Scientist: How does a minibinder grip a surface where charged arginines sit beside hydrophobic side chains? That is the problem on this MerR family transcriptional regulator.

The target sequence is MRISMMARRTGVSRRLLRYYEEQSLLRPTRLANGYREYSDSDVVAVRNIRAMLAAGLSTVAIARLIDCFHDDDQEIVPASCPELINSLNRERARVAEAISDLRASQQALDALFAAAMRVSTDPETTAEMGSTSHLIHPGGSPDFLEENGAIS

The starting binder, an acidic loop followed by two helices, is DDDDYDDLSYEEKQKYKSFMRQIKRLERELDRIDKSGDDSPRAKRRRAKIEAKLRATQRALLEFLEQD

In silico complex, binder last:
Amino acid sequence: MRISMMARRTGVSRRLLRYYEEQSLLRPTRLANGYREYSDSDVVAVRNIRAMLAAGLSTVAIARLIDCFHDDDQEIVPASCPELINSLNRERARVAEAISDLRASQQALDALFAAAMRVSTDPETTAEMGSTSHLIHPGGSPDFLEENGAIS
Amino acid sequence: DDDDYDDLSYEEKQKYKSFMRQIKRLERELDRIDKSGDDSPRAKRRRAKIEAKLRATQRALLEFLEQD
């Protein structure tokens, strides 16, 4: 397929497809008239390039990884690229930790929001907090609470 | 057919070259740190800052090129 069809099929601009070729990430065949011809395997390659760029890999690192895929099945052979596999694992760990942190923040916000909504919508709880005369207090007298006390 | 046509304007070509110069500069700084063998906490922190800037600059270039 030509560059315009390739752009439509992959959702990648013609400028990006040319950039990928300039960076040695993609190597379409050249027709006799000099035009680029992309294959279905190039569509898969573009999808993988976009995923690796989104993960934060540099174009140099991706070019090295692509060289590791030069077996018949296009599988990464860990023994042929151990340093790149280690780099991928570090990036996976960094992303996983960022996701975990965001999930913890979301859970904390959800809990605070739910607590605020219960206080705002519970007439009995709202009344108790508004009185503030309740006993949980301190004082030098440890036994009461009073105010606790006197709960209706 | 627009297969071999470069559709970047002169100003867009200058911006592309500016991105590429910055990326190459940041890559050279990382290579210098890696070859220095400096494993100090300060060097590690500086390396991480340069990597973050490289990642951000590369993302900006990709967004710039994504405009058709």

Colleague: Every structure and effect on binding here is computed by a predictive model, not measured.

Scientist: Take binder substitutions Asp6→Tyr/Glu12→Gln/Leu62→Phe/Asp68→Ile. On the target, Glu12 pairs with Arg15, Leu62 rests on Tyr19 and Leu53, and Asp68 touches Ser13. Asp6 has no stable partner.

Colleague: This variant comes out far behind the start in the prediction. The model cannot place it reliably, so contacts offer no explanation. Removing three acids may weaken attraction to the arginines.

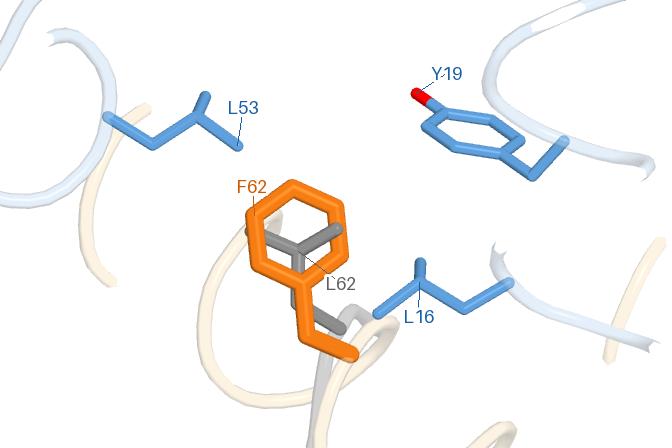
Binder Leu62→Phe near target Leu16, Tyr19 and Leu53, with the old side chain gray, the new one orange and target residues blue. Only one of the repeated predictions is pictured each time, with dashes for its possible hydrogen bonds; a bond that most other predictions lack is treated as absent in the text.

Scientist: What about Asp1→Asn/Leu8→Phe? Asp1 grazes target Arg2 and Tyr35, and Leu8 lies against target Arg15.

Colleague: It is superior by the score and becomes the best design so far. Asn1 hydrogen-bonds through its backbone to target Tyr35, while Phe8 keeps the Arg15 contact. Aromatic rings suit arginine's flat charged group, though either substitution could be responsible.

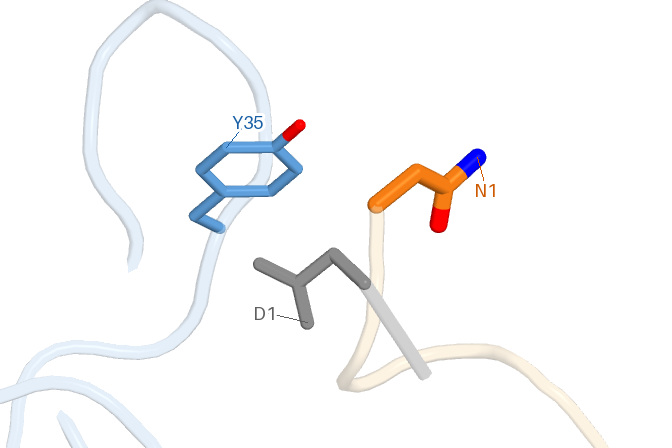
Asp1→Asn beside target Tyr35, with the old binder overlaid on the new pose.

Scientist: Onto that, add Glu12→Gln/Glu27→Gln/Leu30→Ile/Glu66→Gln. Glu12 pairs with target Arg15, Glu27 touches target Val60, Glu66 touches target Leu16, and Leu30 has no lasting contact.

Colleague: The model rates this more likely to bind, so all four carry forward. Gln66 hydrogen-bonds to the target backbone at Gly11 and Ser13 and leans on Val12. An amide can donate hydrogen bonds where a carboxylate cannot, which may help. Gln27 stays on Val60, Gln12 and Ile30 have no steady partners, and binder Asp6 picks up Arg15.

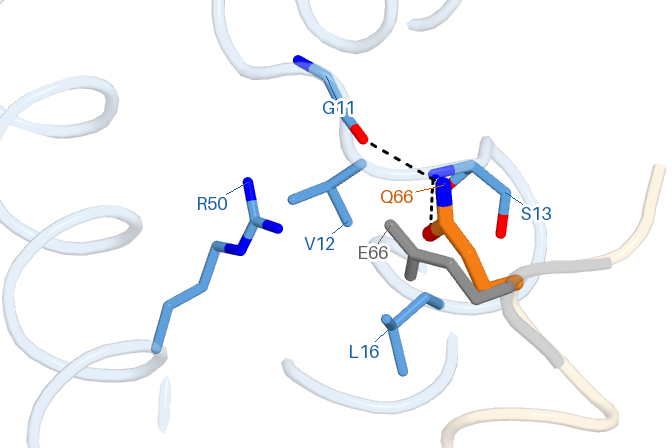
Glu66→Gln with target Gly11, Val12, Ser13, Leu16 and Arg50.

Scientist: And Asp7→Trp/Gln27→Val/Arg55→Trp? Asp7 pairs with target Arg15, and Gln27 touches target Val60. Arg55 bridges to target Glu91 and lies against Gly56 and Arg94.

Colleague: It falls far behind the best design so far in the prediction. Trp7 lies along target Arg14, Arg15 and Arg18, but Val27 loses contact and Trp55 keeps only Gly56. Binder Asp6 and Glu51 lose salt bridges too. Added bulk apparently cannot replace the charge pairing.

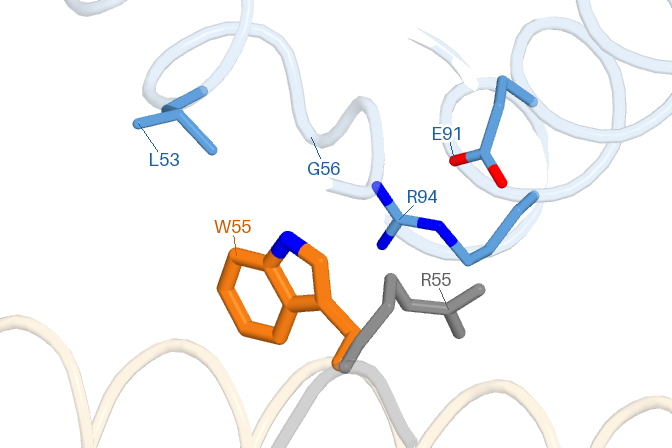
Arg55→Trp with target Leu53, Gly56, Glu91 and Arg94.

Scientist: Consider Arg47→Gln/Glu51→Gln/Gln58→Lys/Leu61→Val. Arg47 sits against target Arg90, which Glu51 pairs with. Gln58 hydrogen-bonds to the target backbone at Leu57 and Thr59, and Leu61 rests on target Tyr19.

Colleague: By the score, it is greatly inferior. All four positions disengage, the binder shifts, and its Tyr16 and Met20 leave target Tyr19. The second helix probably loses too much support at once.

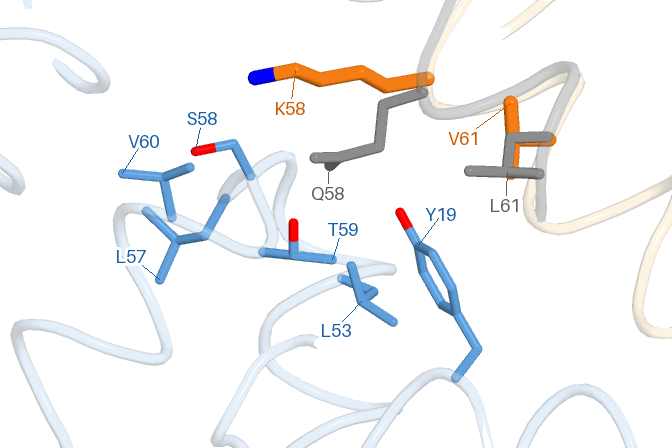
Gln58→Lys/Leu61→Val with target Tyr19, Leu53, Leu57, Ser58, Thr59 and Val60.

Scientist: How about Tyr16→Phe/Glu51→Phe/Arg55→Lys? Tyr16 touches target Tyr19 and hydrogen-bonds to Glu22. Glu51 and Arg55 pair with target Arg90 and Glu91, respectively.

Colleague: That is less likely to bind, by the model. Phe16 keeps Tyr19 but lacks the hydroxyl for Glu22. Phe51 settles on target Gly56 and Glu91, and Lys55 touches only Gly56. Binder Arg47 takes over Glu91, seemingly without making up for the lost polar contacts.

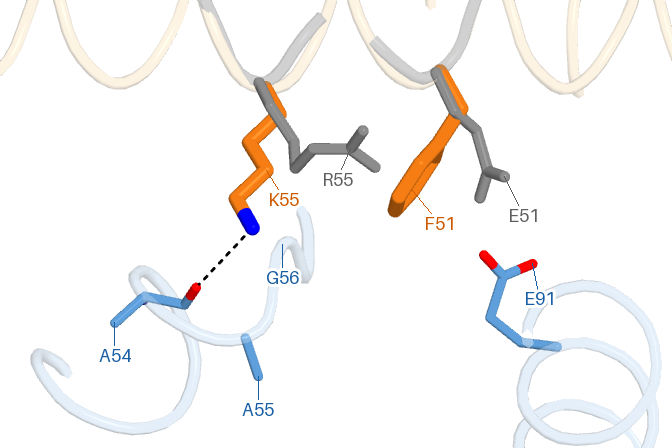
Arg55→Lys/Glu51→Phe with target Ala54, Ala55, Gly56 and Glu91, the old binder overlaid on the new pose.

Scientist: What of Asn1→Ser/Asp3→Met/Leu62→Phe? Asn1 now just brushes target Tyr35. Asp3 rests on that ring and hydrogen-bonds with target Arg36, while Leu62 touches target Tyr19 and Leu53.

Colleague: The prediction puts it behind. Ser1 and Met3 only skim the target, and binder Asp6 and Glu51 lose salt bridges. Phe62 reaches target Leu16 and Thr59 as well, so a wider contact does not guarantee a better design.

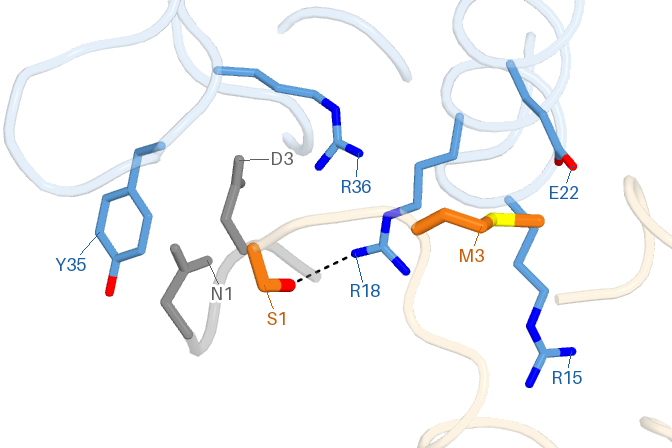
Asp3→Met/Asn1→Ser with target Arg15, Arg18, Glu22, Tyr35 and Arg36, the old binder overlaid on the new pose.

Scientist: Suppose we take Asp2→Asn/Leu61→Gly/Leu65→Ala. Asp2 grazes target Tyr35. Both leucines cover target Tyr19, and Leu65 also meets target Leu16 and Ser13.

Colleague: Binding becomes far less likely, by the model. Asn2 has no partner, Gly61 hardly reaches Tyr19, Ala65 keeps only that ring, and the binder shifts. Shrinking both leucines probably hollows out the hydrophobic contact, and glycine also tends to destabilize helices.

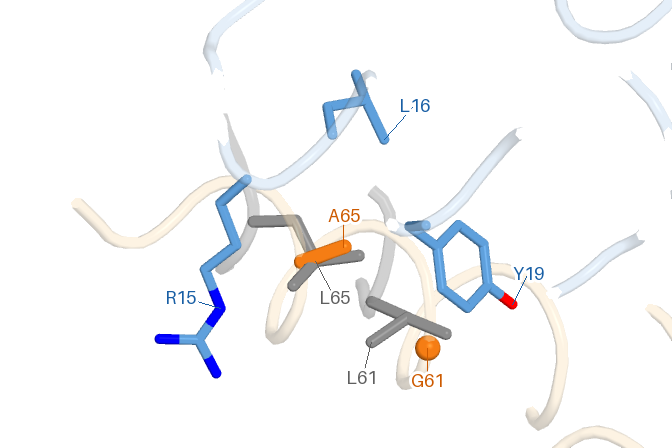
Leu65→Ala/Leu61→Gly with target Arg15, Leu16 and Tyr19.

Scientist: What happens with Met20→Lys/Lys49→Glu/Leu62→Ile? Met20 touches target Tyr19, Lys49 has no stable partner, and Leu62 sits on target Tyr19 and Leu53.

Colleague: It comes out ahead in the prediction and is now the best design so far. Lys20 forms a salt bridge with target Glu22, Ile62 nestles against target Leu16 and Leu53, and Glu49 stays unengaged. Binder Gln58 switches to a hydrogen bond with Tyr19. Both the charge pair and the altered packing could contribute.

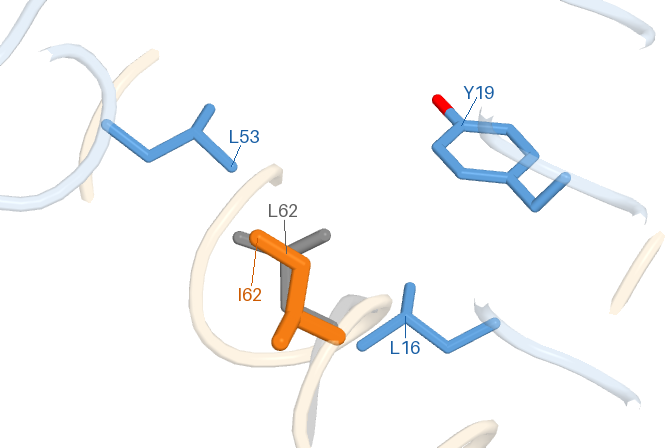
Leu62→Ile with target Leu16, Tyr19 and Leu53.

Scientist: From there, Asp2→Ser/Glu29→Leu? Asp2 brushes target Arg14 and Tyr35, and Glu29 makes no lasting contact.

Colleague: The score is about level, so neither is kept. Ser2 still only skims the surface and Leu29 finds no partner, suggesting that both positions are peripheral.

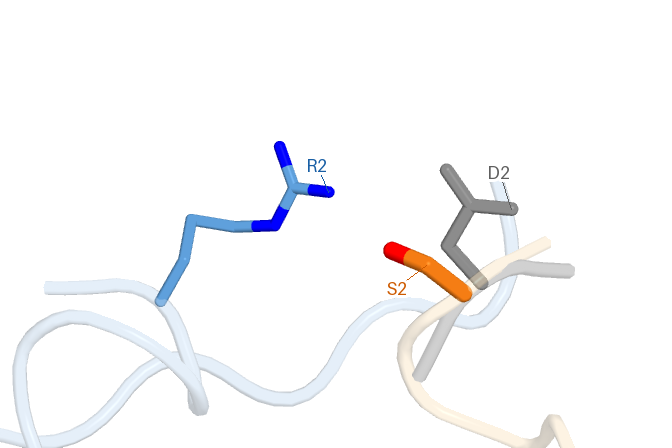
Asp2→Ser near target Arg2.

Scientist: And Asp3→Met/Gln58→Glu? On the target, Asp3 pairs with Arg2, touches Tyr35 and hydrogen-bonds with Arg18 and Arg36. Gln58 hydrogen-bonds to target Tyr19.

Colleague: This variant is inferior by the score. Met3 retains only Tyr35, and Glu58 trades Tyr19 for target Ser58 and Thr59. Both variants with Met3 fall behind, hinting that it suits this polar spot poorly, but it is never tested alone.

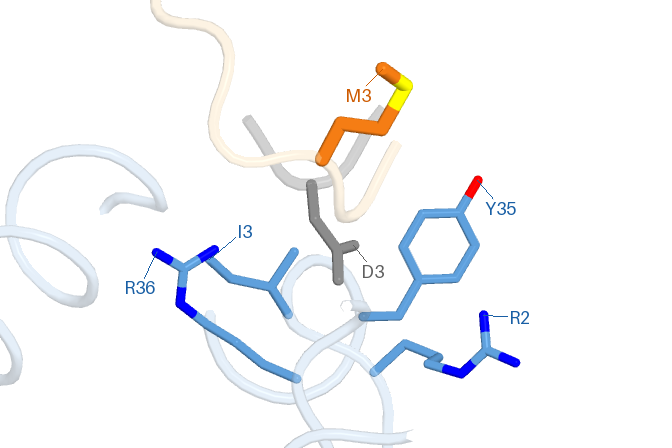
Asp3→Met with target Arg2, Ile3, Tyr35 and Arg36.

Scientist: Take Asp3→Glu/Tyr5→His/Phe8→Ile/Ile23→Val. Asp3 has those same partners, Tyr5's backbone bonds to target Arg18, Phe8 lies on target Arg15, and Ile23 grazes target Tyr19.

Colleague: It roughly ties in the prediction and is not adopted. Glu3 touches target Ile3 and Tyr35 and keeps the Arg18 bond, His5 only brushes Arg18, and Val23 loses contact. Ile8 stays on Arg15, joined by binder Phe64, so position 8 may not need a ring.

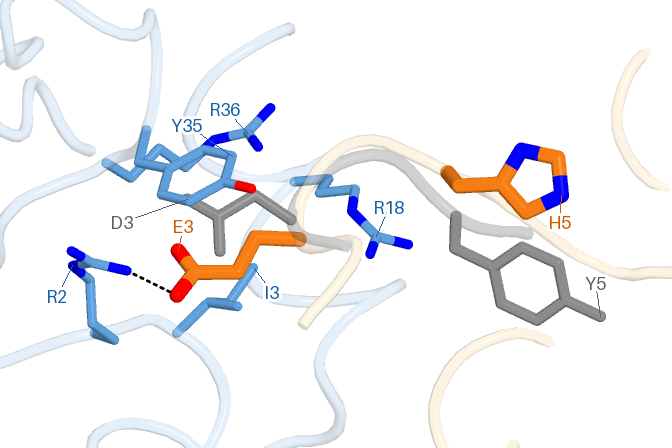
Asp3→Glu/Tyr5→His with target Arg2, Ile3, Arg18, Tyr35 and Arg36.

Scientist: What about Asp2→Ser/Phe8→Ile/Gln27→His/Leu61→Met? Asp2 skims the target and Phe8 covers its Arg15. Gln27 hydrogen-bonds to target Ser58 and touches Val60, while Leu61 rests on target Tyr19.

Colleague: The model finds it much less likely to bind. Ser2 disengages, Ile8 and Met61 keep their partners, and His27 holds Val60 but loses Ser58. Binder Asp6 and Asp7 release Arg15, and Gln58 releases Tyr19. Since Ser2 and Ile8 each appear in tied variants, suspicion falls on His27 or Met61.

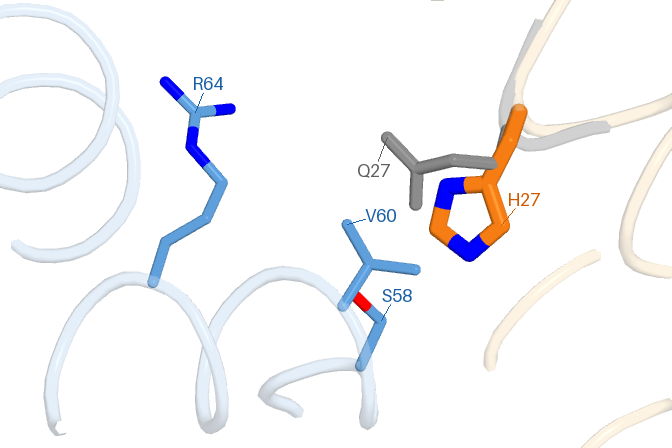
Gln27→His with target Ser58, Val60 and Arg64.

Scientist: Consider Leu54→Tyr/Ile62→Ala/Leu65→Tyr/Gln66→Lys. On the target, Leu54 touches Ser58, Ile62 meets Leu16 and Leu53, Leu65 covers Arg15, Leu16 and Tyr19, and Gln66 bonds to the Gly11 and Ser13 backbone.

Colleague: It lands far behind in the prediction, with no trustworthy placement to read contacts from. Conceivably the tyrosines crowd the interface while alanine leaves a gap.

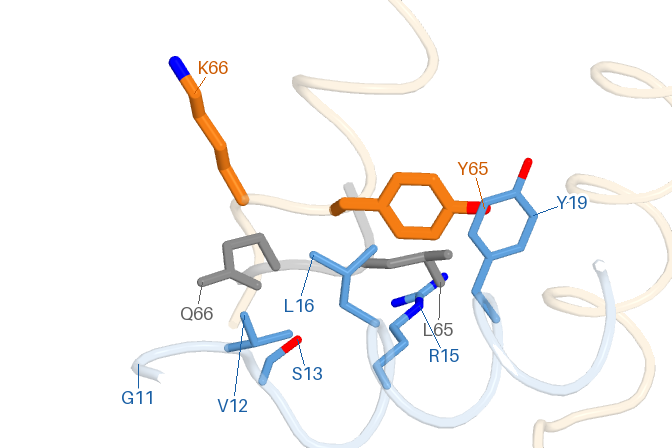
Leu65→Tyr/Gln66→Lys with target Gly11, Val12, Ser13, Arg15, Leu16 and Tyr19.

Scientist: And Asp3→Asn/Phe8→Met? Asp3 engages target Arg2, Arg18, Tyr35 and Arg36, and Phe8 lies on target Arg15.

Colleague: By the model, it is about as likely to bind, so the best design so far stands. Met8 keeps Arg15, but Asn3 merely brushes target Arg14 and Arg18. Binder Asp4 takes over a backbone bond to Arg18, suggesting that the loop can compensate and Asp3 is dispensable.

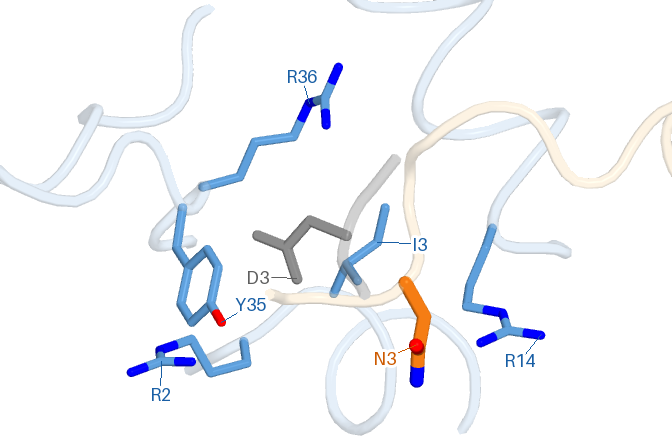
Asp3→Asn with target Arg2, Ile3, Arg14, Tyr35 and Arg36.

Scientist: How about Tyr5→Phe/Phe8→Met? Tyr5's backbone bonds to target Arg18, and Phe8 rests on target Arg15.

Colleague: Its score is essentially unchanged, and it is not kept. Phe5 only grazes Arg18, Met8 stays on Arg15, and binder Asp6 loses its salt bridge. These loop contacts appear individually expendable.

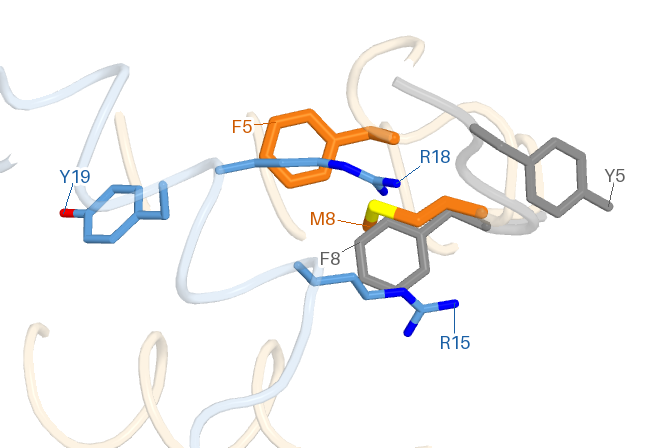
Tyr5→Phe/Phe8→Met with target Arg15, Arg18 and Tyr19, the old binder overlaid on the new pose.

Scientist: Which design is best overall?

Colleague: The one carrying Asp1→Asn/Leu8→Phe/Glu12→Gln/Met20→Lys/Glu27→Gln/Leu30→Ile/Lys49→Glu/Leu62→Ile/Glu66→Gln. It comes out far ahead of the start in the prediction, with a confidently modelled interface.

Its sequence is NDDDYDDFSYEQKQKYKSFKRQIKRLQREIDRIDKSGDDSPRAKRRRAEIEAKLRATQRALIEFLQQD

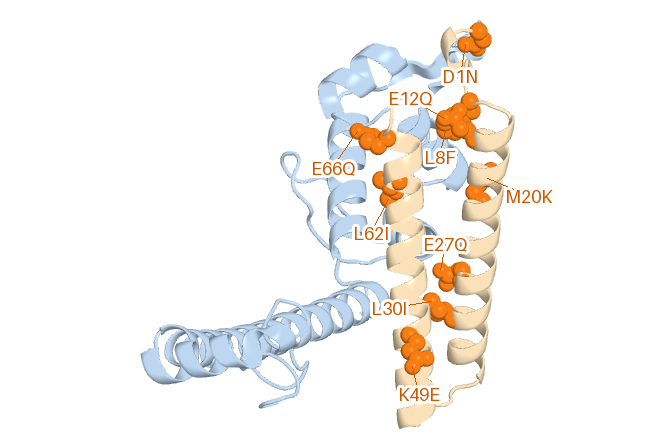
The whole final complex, target pale blue and binder pale orange, with side chains that differ from the start as orange spheres.

Scientist: So what does this target want?

Colleague: The predictions favor aliphatic side chains at binder positions 61, 62 and 65, here leucine, isoleucine and leucine, covering target Leu16, Tyr19 and Leu53. Around them they favor matched polar groups: Tyr16 and Lys20 for target Glu22, Arg55 for target Glu91, and glutamines at 27, 58 and 66 for target Ser58, Tyr19 and the Gly11 and Ser13 backbone, respectively. The acidic loop facing the target's arginines is more forgiving, accepting aspartate, glutamate or asparagine at 3 and several hydrophobic residues at 8.

They argue against shrinking the central leucines, replacing salt bridges with bulky rings, or stripping several polar contacts together. Because every variant combines substitutions, each preference remains an inference.